Scientist: We start from a 75-residue minibinder against double-stranded RNA-binding protein 4-like isoform X1 from Coffea.

The target sequence is: MARNIVGGLQHHMYKSRLQEYTQKSCLQPPVYTIVKEGAEHSPNFRATVLVDGKKYASQGTFQRRKSAEHNAAMIALHSIQKRMNDDGCPINPKVSSILNEDTTLCKSILNEYALKMHLEHPAYYTVQPQGLIPVFASTLVLNGVNYTGGIGRNKKDAEQLAAREAIFSSLDSADSASATIMSEIIESKYKDVRAASVFLKF

The starting binder is: SEQEEEIARNKANKRDAGRNAAKWARRVVRLSERLARQIGSPEAQQTAVQLSQAIVFFKYYRMLFFKYGRKLAAQ

The predicted pose of the binder on its target:
């Protein structure tokens, strides 16, 4: 639900609000970059703030650096709020909890995602070190990006863990279409599993 | 006795985990140095994959070494 952010005091506090957001979201603090434009005796400033790997530029230029930074922070907060209301939502904690508890569908989820996004089929590369306790780790290649999973009990397990890493990455993507498609696939597959489990109890 | 057999297994597991932790630690260092030399080349991607896997195995065996160390201390 969007809040009305009106008033001069709230406008001057945008940098503090953005800092607070990053702290509550366990992100690195905002990083501001200033570009000075115009004549030396009449400078104009443009600010860009980096938050969660995304850059947000001030809406035009300003006579003071602080004003440019506050505007960039306002643009960032507005964009973050809009994304939360529309399609650019952060990872849903419920989805993260489900995937952490049960990885058995991760390869299936990722295969369907690759098909829907017209990507090549995911490729897995698994290593088993020599030792008394058999363990496996797998690296998945999807769309030119490598995802290395944690330790699995067997090859199948390790592949599921690598697929989960790719799923989490897709859910964190700035591309809201990719994240939305992935969320829909996850919800559909776990909805079907729940329905079957309930049916078998009756 | 079953306790003596369990202690022997824990000792073997700790020893194996320690040897593997050292092996993978050396590989992490070697791959990190290689990756630094390969920045901007096509070989860097394969080295980065190998480094990522080596770090996963190093952390696992290090954790396992301390796990069995704690079990032995409790016995």
């Amino acid at each position: 639900m969007a809040r009305n952010i009106v008033g001069g005091l709230q406008h001057h506090m945008y940098k503090s609000r953005l800092q607070e957001y990053t702290q509550k979201s366990c992100l690195q603090p905002p990083v501001y970059t200033i570009v000075k434009e115009g004549a030396e005796h009449s400078p104009n400033f443009r600010a860009t703030v980096l938050v969660d790997g995304k850059k947000y530029a001030s809406q035009g230029t300003f006579q003071r650096r602080k004003s440019a930074e506050h505007n960039a922070a306002m643009i960032a907060l507005h964009s973050i709020q809009k994304r939360m209301n529309d399609d650019g939502c952060p990872i849903n904690p419920k989805v993260s909890s489900i995937l952490n508890e049960d990885t058995t569908l991760c390869k299936s989820i990722l295969n369907e995602y690759a098909l829907k996004m017209h990507l090549e089929h995911p490729a897995y590369y698994t290593v088993q070190p020599q030792g008394l306790i058999p363990v496996f780790a797998s690296t998945l290649v999807l769309n030119g990006v490598n995802y290395t999973g944690g330790i699995g009990r067997n090859k199948k397990d390790a592949e599921q863990l690598a697929a989960r890493e790719a799923i989490f990455s897709s859910l964190d993507s700035a591309d809201s279409a990719s994240a939305t498609i992935m969320s829909e696939i996850i919800e559909s597959k776990y909805k079907d599993v729940r329905a079957a489990s309930v049916f078998l109890k009756f | 006795s079953e306790q003596e057999e369990e202690i022997a297994r824990n000792k073997a597991n700790k020893r194996d985990a320690g040897r593997n932790a050292a092996k993978w630690a050396r590989r992490v260092v070697r791959l990190s140095e290689r990756l630094a030399r390969q920045i901007g080349s096509p070989e860097a991607q394969q080295t980065a994959v190998q480094l990522s896997q080596a770090i996963v195995f190093f952390k696992y065996y290090r954790m396992l070494f301390f796990k069995y160390g704690r079990k032995l201390a409790a016995q």

How does it sit?

Colleague: Two binder helices lie against the target's strands and loops. On helix 1, Asp16 and Asn20 hydrogen-bond to the backbone of target loop residues Leu132 and Gln130. On helix 2, Val49 and Gln53 meet the strands around target Thr139, while Phe57 covers a hydrophobic patch of target Val127, Pro129, Phe136, Ala137 and Ile151. All these structures and outcomes are predicted rather than measured, and real binding may differ.

Scientist: What do Val56→Tyr, Tyr61→Asp and Tyr68→Leu do together on binder helix 2?

Colleague: They come out behind in the prediction, so the start remains the parent, the design we build on. The original residues touch target Gly150 and Ile151, Pro129, and Ile133, respectively. The variant has no reliable placement. A charge beside Pro129 could be unfavorable, but no substitution can be blamed individually.

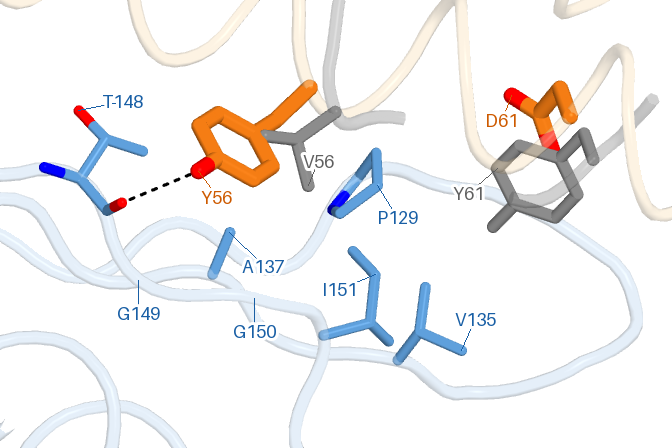
Val56→Tyr and Tyr61→Asp near target Pro129, Gly150 and Ile151, with old side chains gray, new ones orange and target residues blue. Only one of the repeated predictions is pictured each time, with dashes for its possible hydrogen bonds; the text counts only contacts that most of the models share.

Scientist: What about Asn13→Ile on helix 1?

Colleague: That is a predicted gain, and it becomes the parent. Asn13 only grazes target Leu132 and Ile133, whereas isoleucine settles against Ile133. A nonpolar side chain probably suits this greasy stretch of loop better than an amide does.

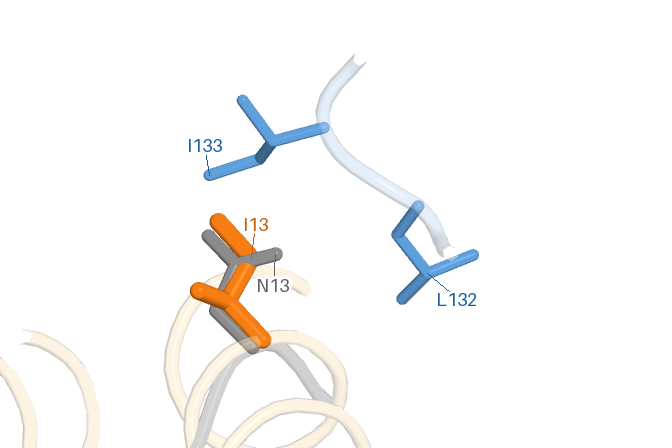
Asn13→Ile beside target Leu132 and Ile133.

Scientist: And Val49→Ile on helix 2?

Colleague: It comes out far ahead in the prediction and is carried forward. Both side chains rest on target Thr139 and Asn146, so the contacts alone don't explain the margin. Isoleucine's extra carbon may fill the space over the strands more snugly.

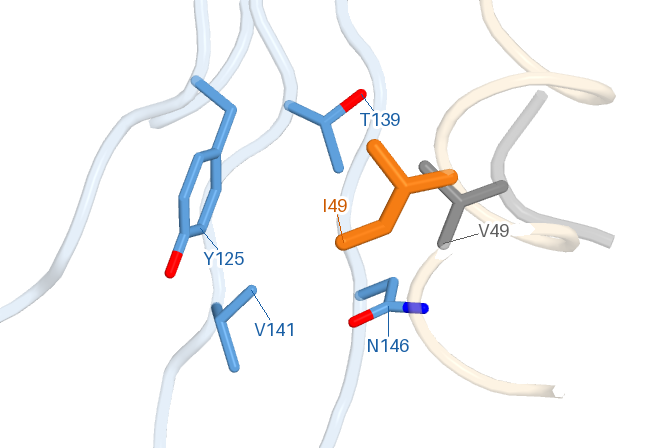
Val49→Ile among target Tyr125, Thr139, Val141 and Asn146.

Scientist: How does Phe57→Trp fare?

Colleague: It brings a large predicted loss, so Phe57 stays. Tryptophan keeps the same target neighbors and adds Val135, but contacts shift along the helix. Binder Ser52 leaves target Thr148, and binder Val56 trades Gly150 and Ile151 for Thr148. The bigger ring may reseat the helix in a way that new contacts from binder Ile49 and Gln53 cannot offset.

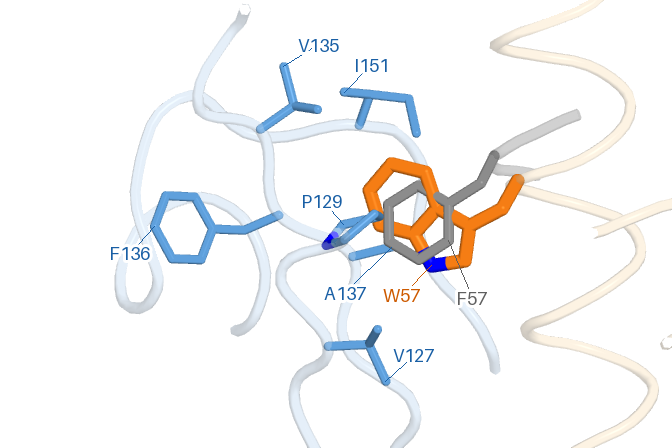
Phe57→Trp with target Val127, Pro129, Val135, Phe136, Ala137 and Ile151.

Scientist: What happens with Asp16→Phe on helix 1?

Colleague: The prediction puts it far behind, and it is dropped. Phenylalanine lies against target Gly131 and Leu132 but cannot reproduce aspartate's hydrogen bond to the Leu132 backbone. Binder Asn20 also loses its bond to target Gln130, and binder Tyr61 leaves Pro129. This suggests that Asp16 helps hold the loop in register.

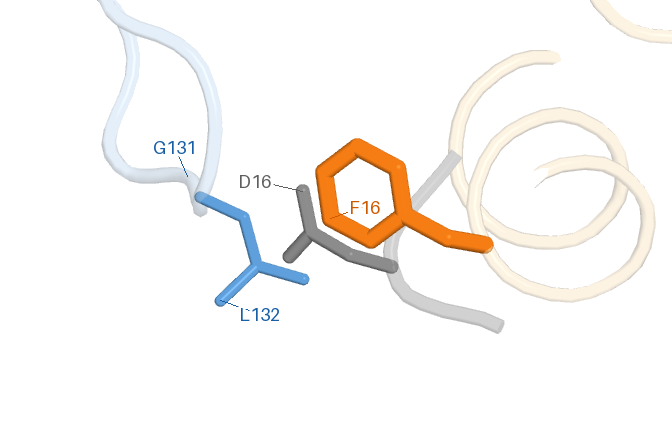
Asp16→Phe beside target Gly131 and Leu132.

Scientist: Suppose a round combines Trp24→Phe, Val28→Thr and Gln53→His.

Colleague: The result is a predicted gain, and all three enter the parent. On helix 1, Phe24 touches target Pro129 as tryptophan does, and neither residue at 28 makes lasting contact. On helix 2, His53 keeps glutamine's hydrogen bonds to the target's Tyr125 backbone and Thr139, adds one to the Thr139 backbone, and extends its packing from Val127 to Ala137 and Thr139. Meanwhile, binder Ser52 loses a hydrogen bond to target Thr148, and Val56 leaves target Gly150. A ring that both packs and hydrogen-bonds plausibly suits these strands, but its contribution isn't isolated.

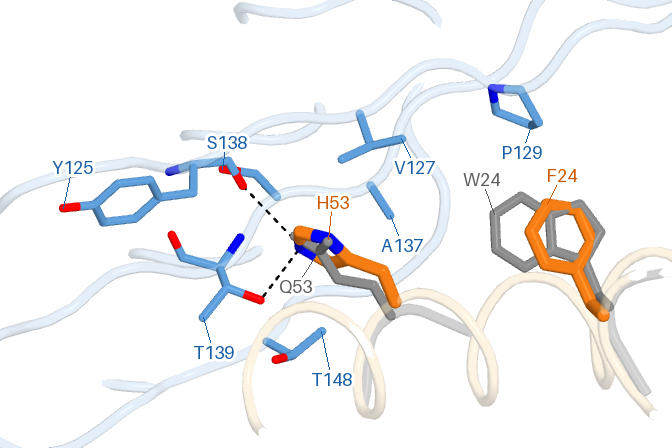
Gln53→His and Trp24→Phe with target Tyr125, Val127, Pro129, Ala137 and Thr139.

Scientist: Where does Phe57→Asp land?

Colleague: Far behind in the prediction, leaving the parent unchanged. The variant cannot be placed with confidence. A short, charged side chain would presumably leave the hydrophobic patch around target Val127 and Ile151 uncovered, and would itself be costly to bury.

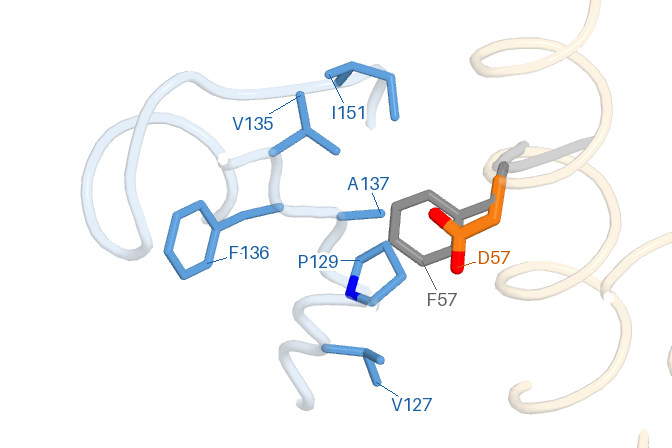
Phe57→Asp, laid onto the parent's pose, near target Val127, Pro129, Phe136 and Ile151.

Scientist: And Asp16→Tyr with Phe57→Trp and Tyr61→Ser?

Colleague: That set gives a large predicted loss and is not kept. Its pose is uncertain, so we can only reason from the parent. It removes the aspartate that bonds to target Leu132 and the tyrosine ring resting on target Pro129. Trp57 already does poorly alone, but each substitution's share here is unknown.

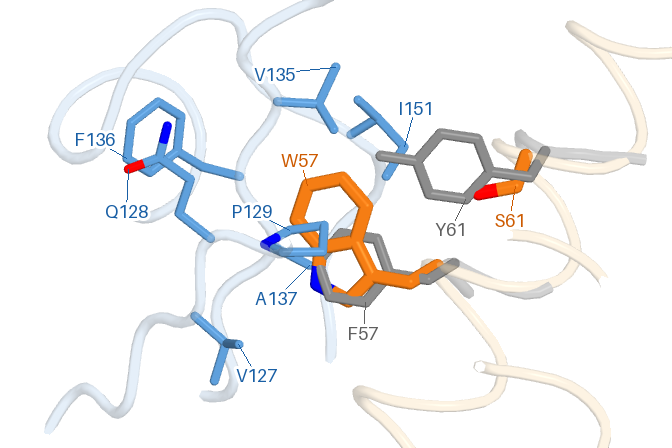
Phe57→Trp and Tyr61→Ser, overlaid on the parent's pose, near target Val127, Pro129 and Ile151.

Scientist: What does Phe57→Leu do?

Colleague: It comes out behind in the prediction, so phenylalanine remains. Leucine still reaches target Pro129, Ala137 and Ile151, but misses Val127 and Phe136. Being hydrophobic seems to do only part of the job: leucine appears too small for the patch, and tryptophan too bulky.

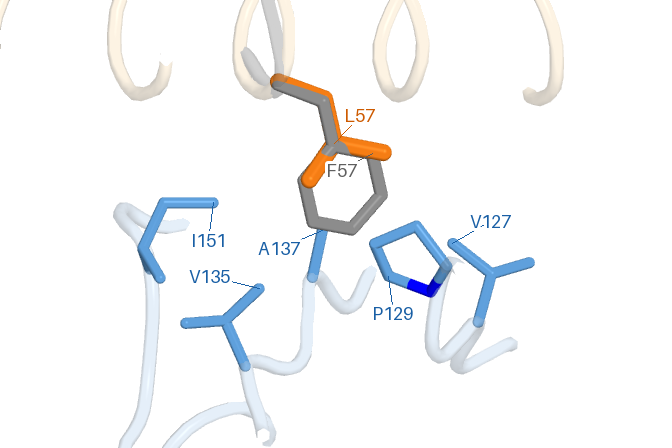
Phe57→Leu, with the parent laid onto the new pose, near target Val127, Pro129, Ala137 and Ile151.

Scientist: How about Ile49→Leu, His53→Tyr and Tyr60→Ile, all on helix 2?

Colleague: Together they fall far behind in the prediction, and the parent stands. In this parent, Ile49 touches target Tyr125 and Thr139, but leucine keeps only Thr139. Tyr53 preserves histidine's hydrogen bonds without its packing on Thr139, and Ile60 holds target Ile151 but loses Val135. Binder Phe57 also slips off Phe136, though binder Leu64 and Tyr68 pick up target Ile133. Thinner packing at several places may add up.

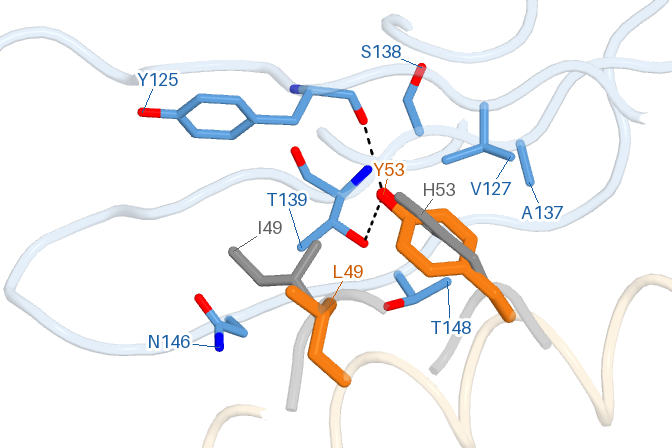
His53→Tyr and Ile49→Leu with target Tyr125, Val127, Ala137 and Thr139.

Scientist: What comes of Ile13→Gln, Ile49→Arg and Phe57→His?

Colleague: A large predicted loss, so none is retained. No dependable pose emerges. Each substitution puts a polar or charged group where the parent packs a hydrophobic one, against target Ile133, Tyr125 and the Val127 patch, respectively. That probably costs nonpolar burial, although the effects can't be separated.

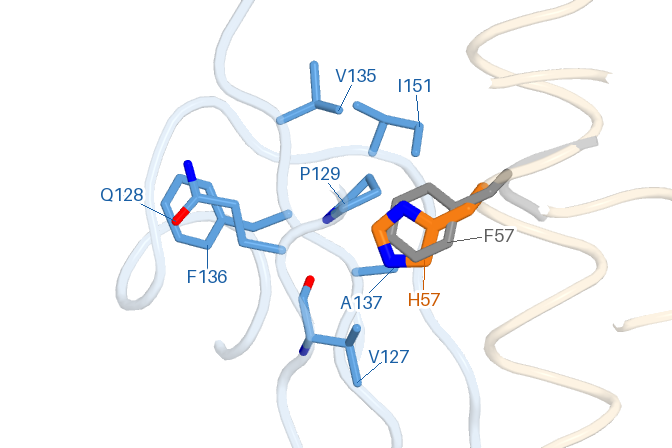
Phe57→His, superimposed on the parent's pose, near target Val127, Pro129, Phe136 and Ile151.

Scientist: And a round with Asp16→Leu, Gln45→Thr and Tyr60→Ile?

Colleague: It ends up far behind in the prediction and is set aside. Where it would sit is unclear. In the parent, Gln45 merely brushes target Val141 and Asn146, while Asp16 bonds to the Leu132 backbone and Tyr60 spans Val135 and Ile151. Giving up that bond and that ring could matter, but this round doesn't single out a cause.

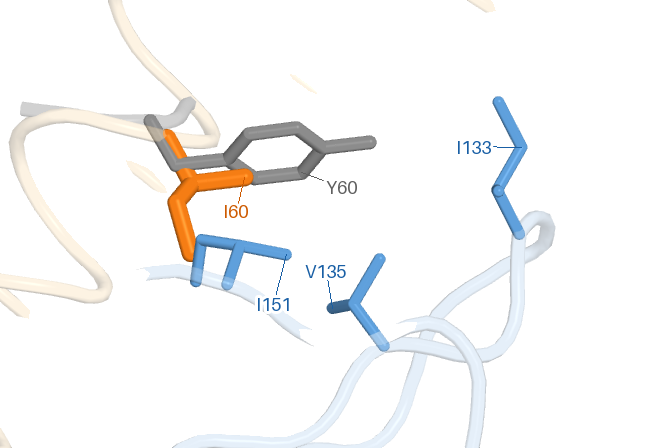
Tyr60→Ile, laid onto the parent's pose, near target Ile133, Val135 and Ile151.

Scientist: What is the effect of Ala48→Gln on helix 2?

Colleague: It is a predicted loss, so alanine stays. Either side chain only skims target Asn146 at the edge of the interface, and the contacts don't explain the difference.

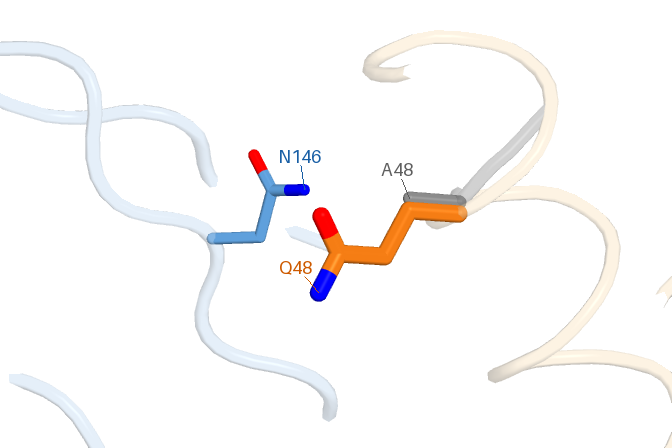
Ala48→Gln beside target Asn146.

Scientist: And its neighbor, with Ile49→Gln?

Colleague: The predicted loss is large, and isoleucine is kept. Glutamine touches target Thr139 but not Tyr125, and binder His53 loses both its Tyr125 backbone bond and its contact with Ala137. Binder Gln45 gains hydrogen bonds to target Gly144 and Asn146, apparently without compensating. Isoleucine's nonpolar bulk may help seat His53, one helical turn away.

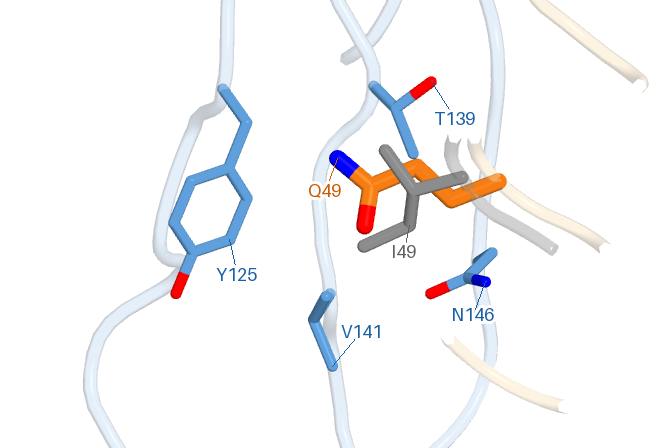
Ile49→Gln among target Tyr125, Thr139, Val141 and Asn146.

Scientist: Back on helix 1, how does Asn20→Thr do?

Colleague: The prediction places it behind the parent, which stays. Asparagine's hydrogen bond to the target Gln130 backbone disappears, and threonine makes no persistent contact, probably because it is too short. Binder Asp16 also loses touch with target Gly131, although binder Phe57 gains Val135 and Leu64 gains Ile133.

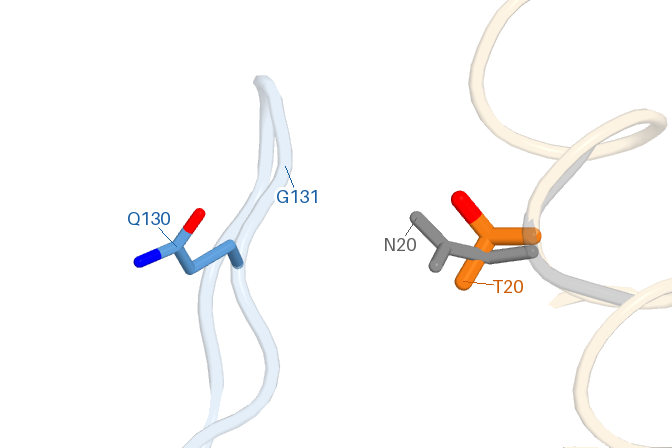
Asn20→Thr beside target Gln130 and Gly131.

Scientist: What about Asn20→Val?

Colleague: That is also a predicted loss and is not adopted. Valine hardly reaches target Gln130, and its side chain cannot hydrogen-bond. Binder Phe57 and Tyr61 pick up target Val135, and Tyr61 bonds to the Ile133 backbone. Both substitutions at 20 thus suggest that the amide's bond is worth more than these added contacts.

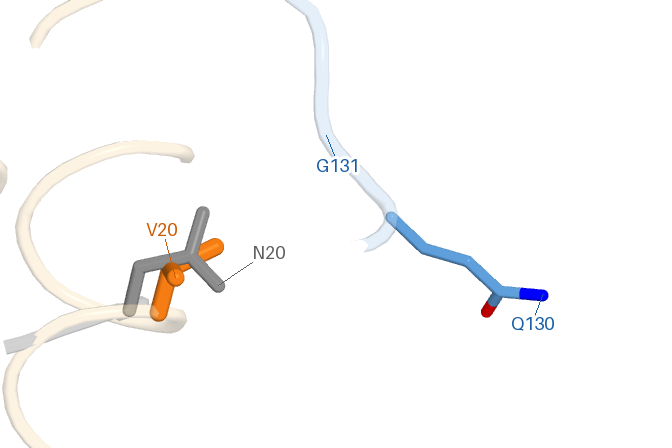
Asn20→Val next to target Gln130 and Gly131.

Scientist: Which design is best overall?

Colleague: The one carrying Asn13→Ile, Trp24→Phe, Val28→Thr, Val49→Ile and Gln53→His. It comes out far ahead of the start in the prediction, with a confidently modelled interface.

Its sequence is: SEQEEEIARNKAIKRDAGRNAAKFARRTVRLSERLARQIGSPEAQQTAIQLSHAIVFFKYYRMLFFKYGRKLAAQ

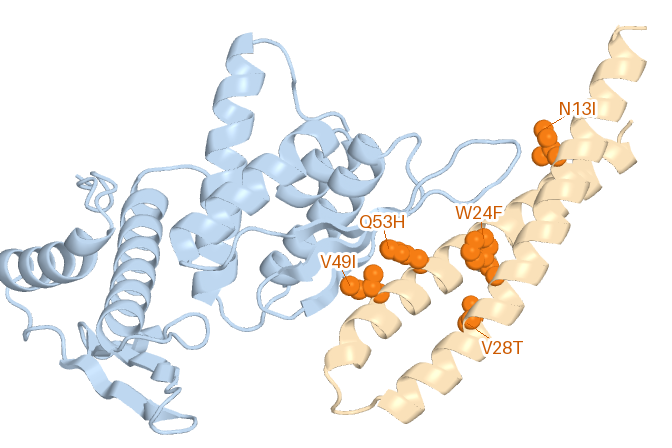
The whole final complex, with the target pale blue, the binder pale orange and side chains that differ from the start as orange spheres.

Scientist: So what does this target want from a binder?

Colleague: The predictions favor closely fitted hydrophobic side chains alongside hydrogen bonds to the target's backbone. On helix 2, that means phenylalanine at 57 over the Val127 patch and isoleucine at 49 against Tyr125 and Thr139. Between them, His53 both bonds and packs, although it is favored only as part of a combination with Phe24 and Thr28. Binder Val56, Tyr60 and Tyr61 cover target Ile151, Val135 and Pro129, with support only from grouped substitutions.

On helix 1, the predictions favor nonpolar Ile13 against target Ile133, with Asp16 and Asn20 bonding to the loop backbone. They disfavor a larger, smaller or charged residue at 57, glutamine at 48 or 49, and trading the loop's hydrogen bonds for extra packing.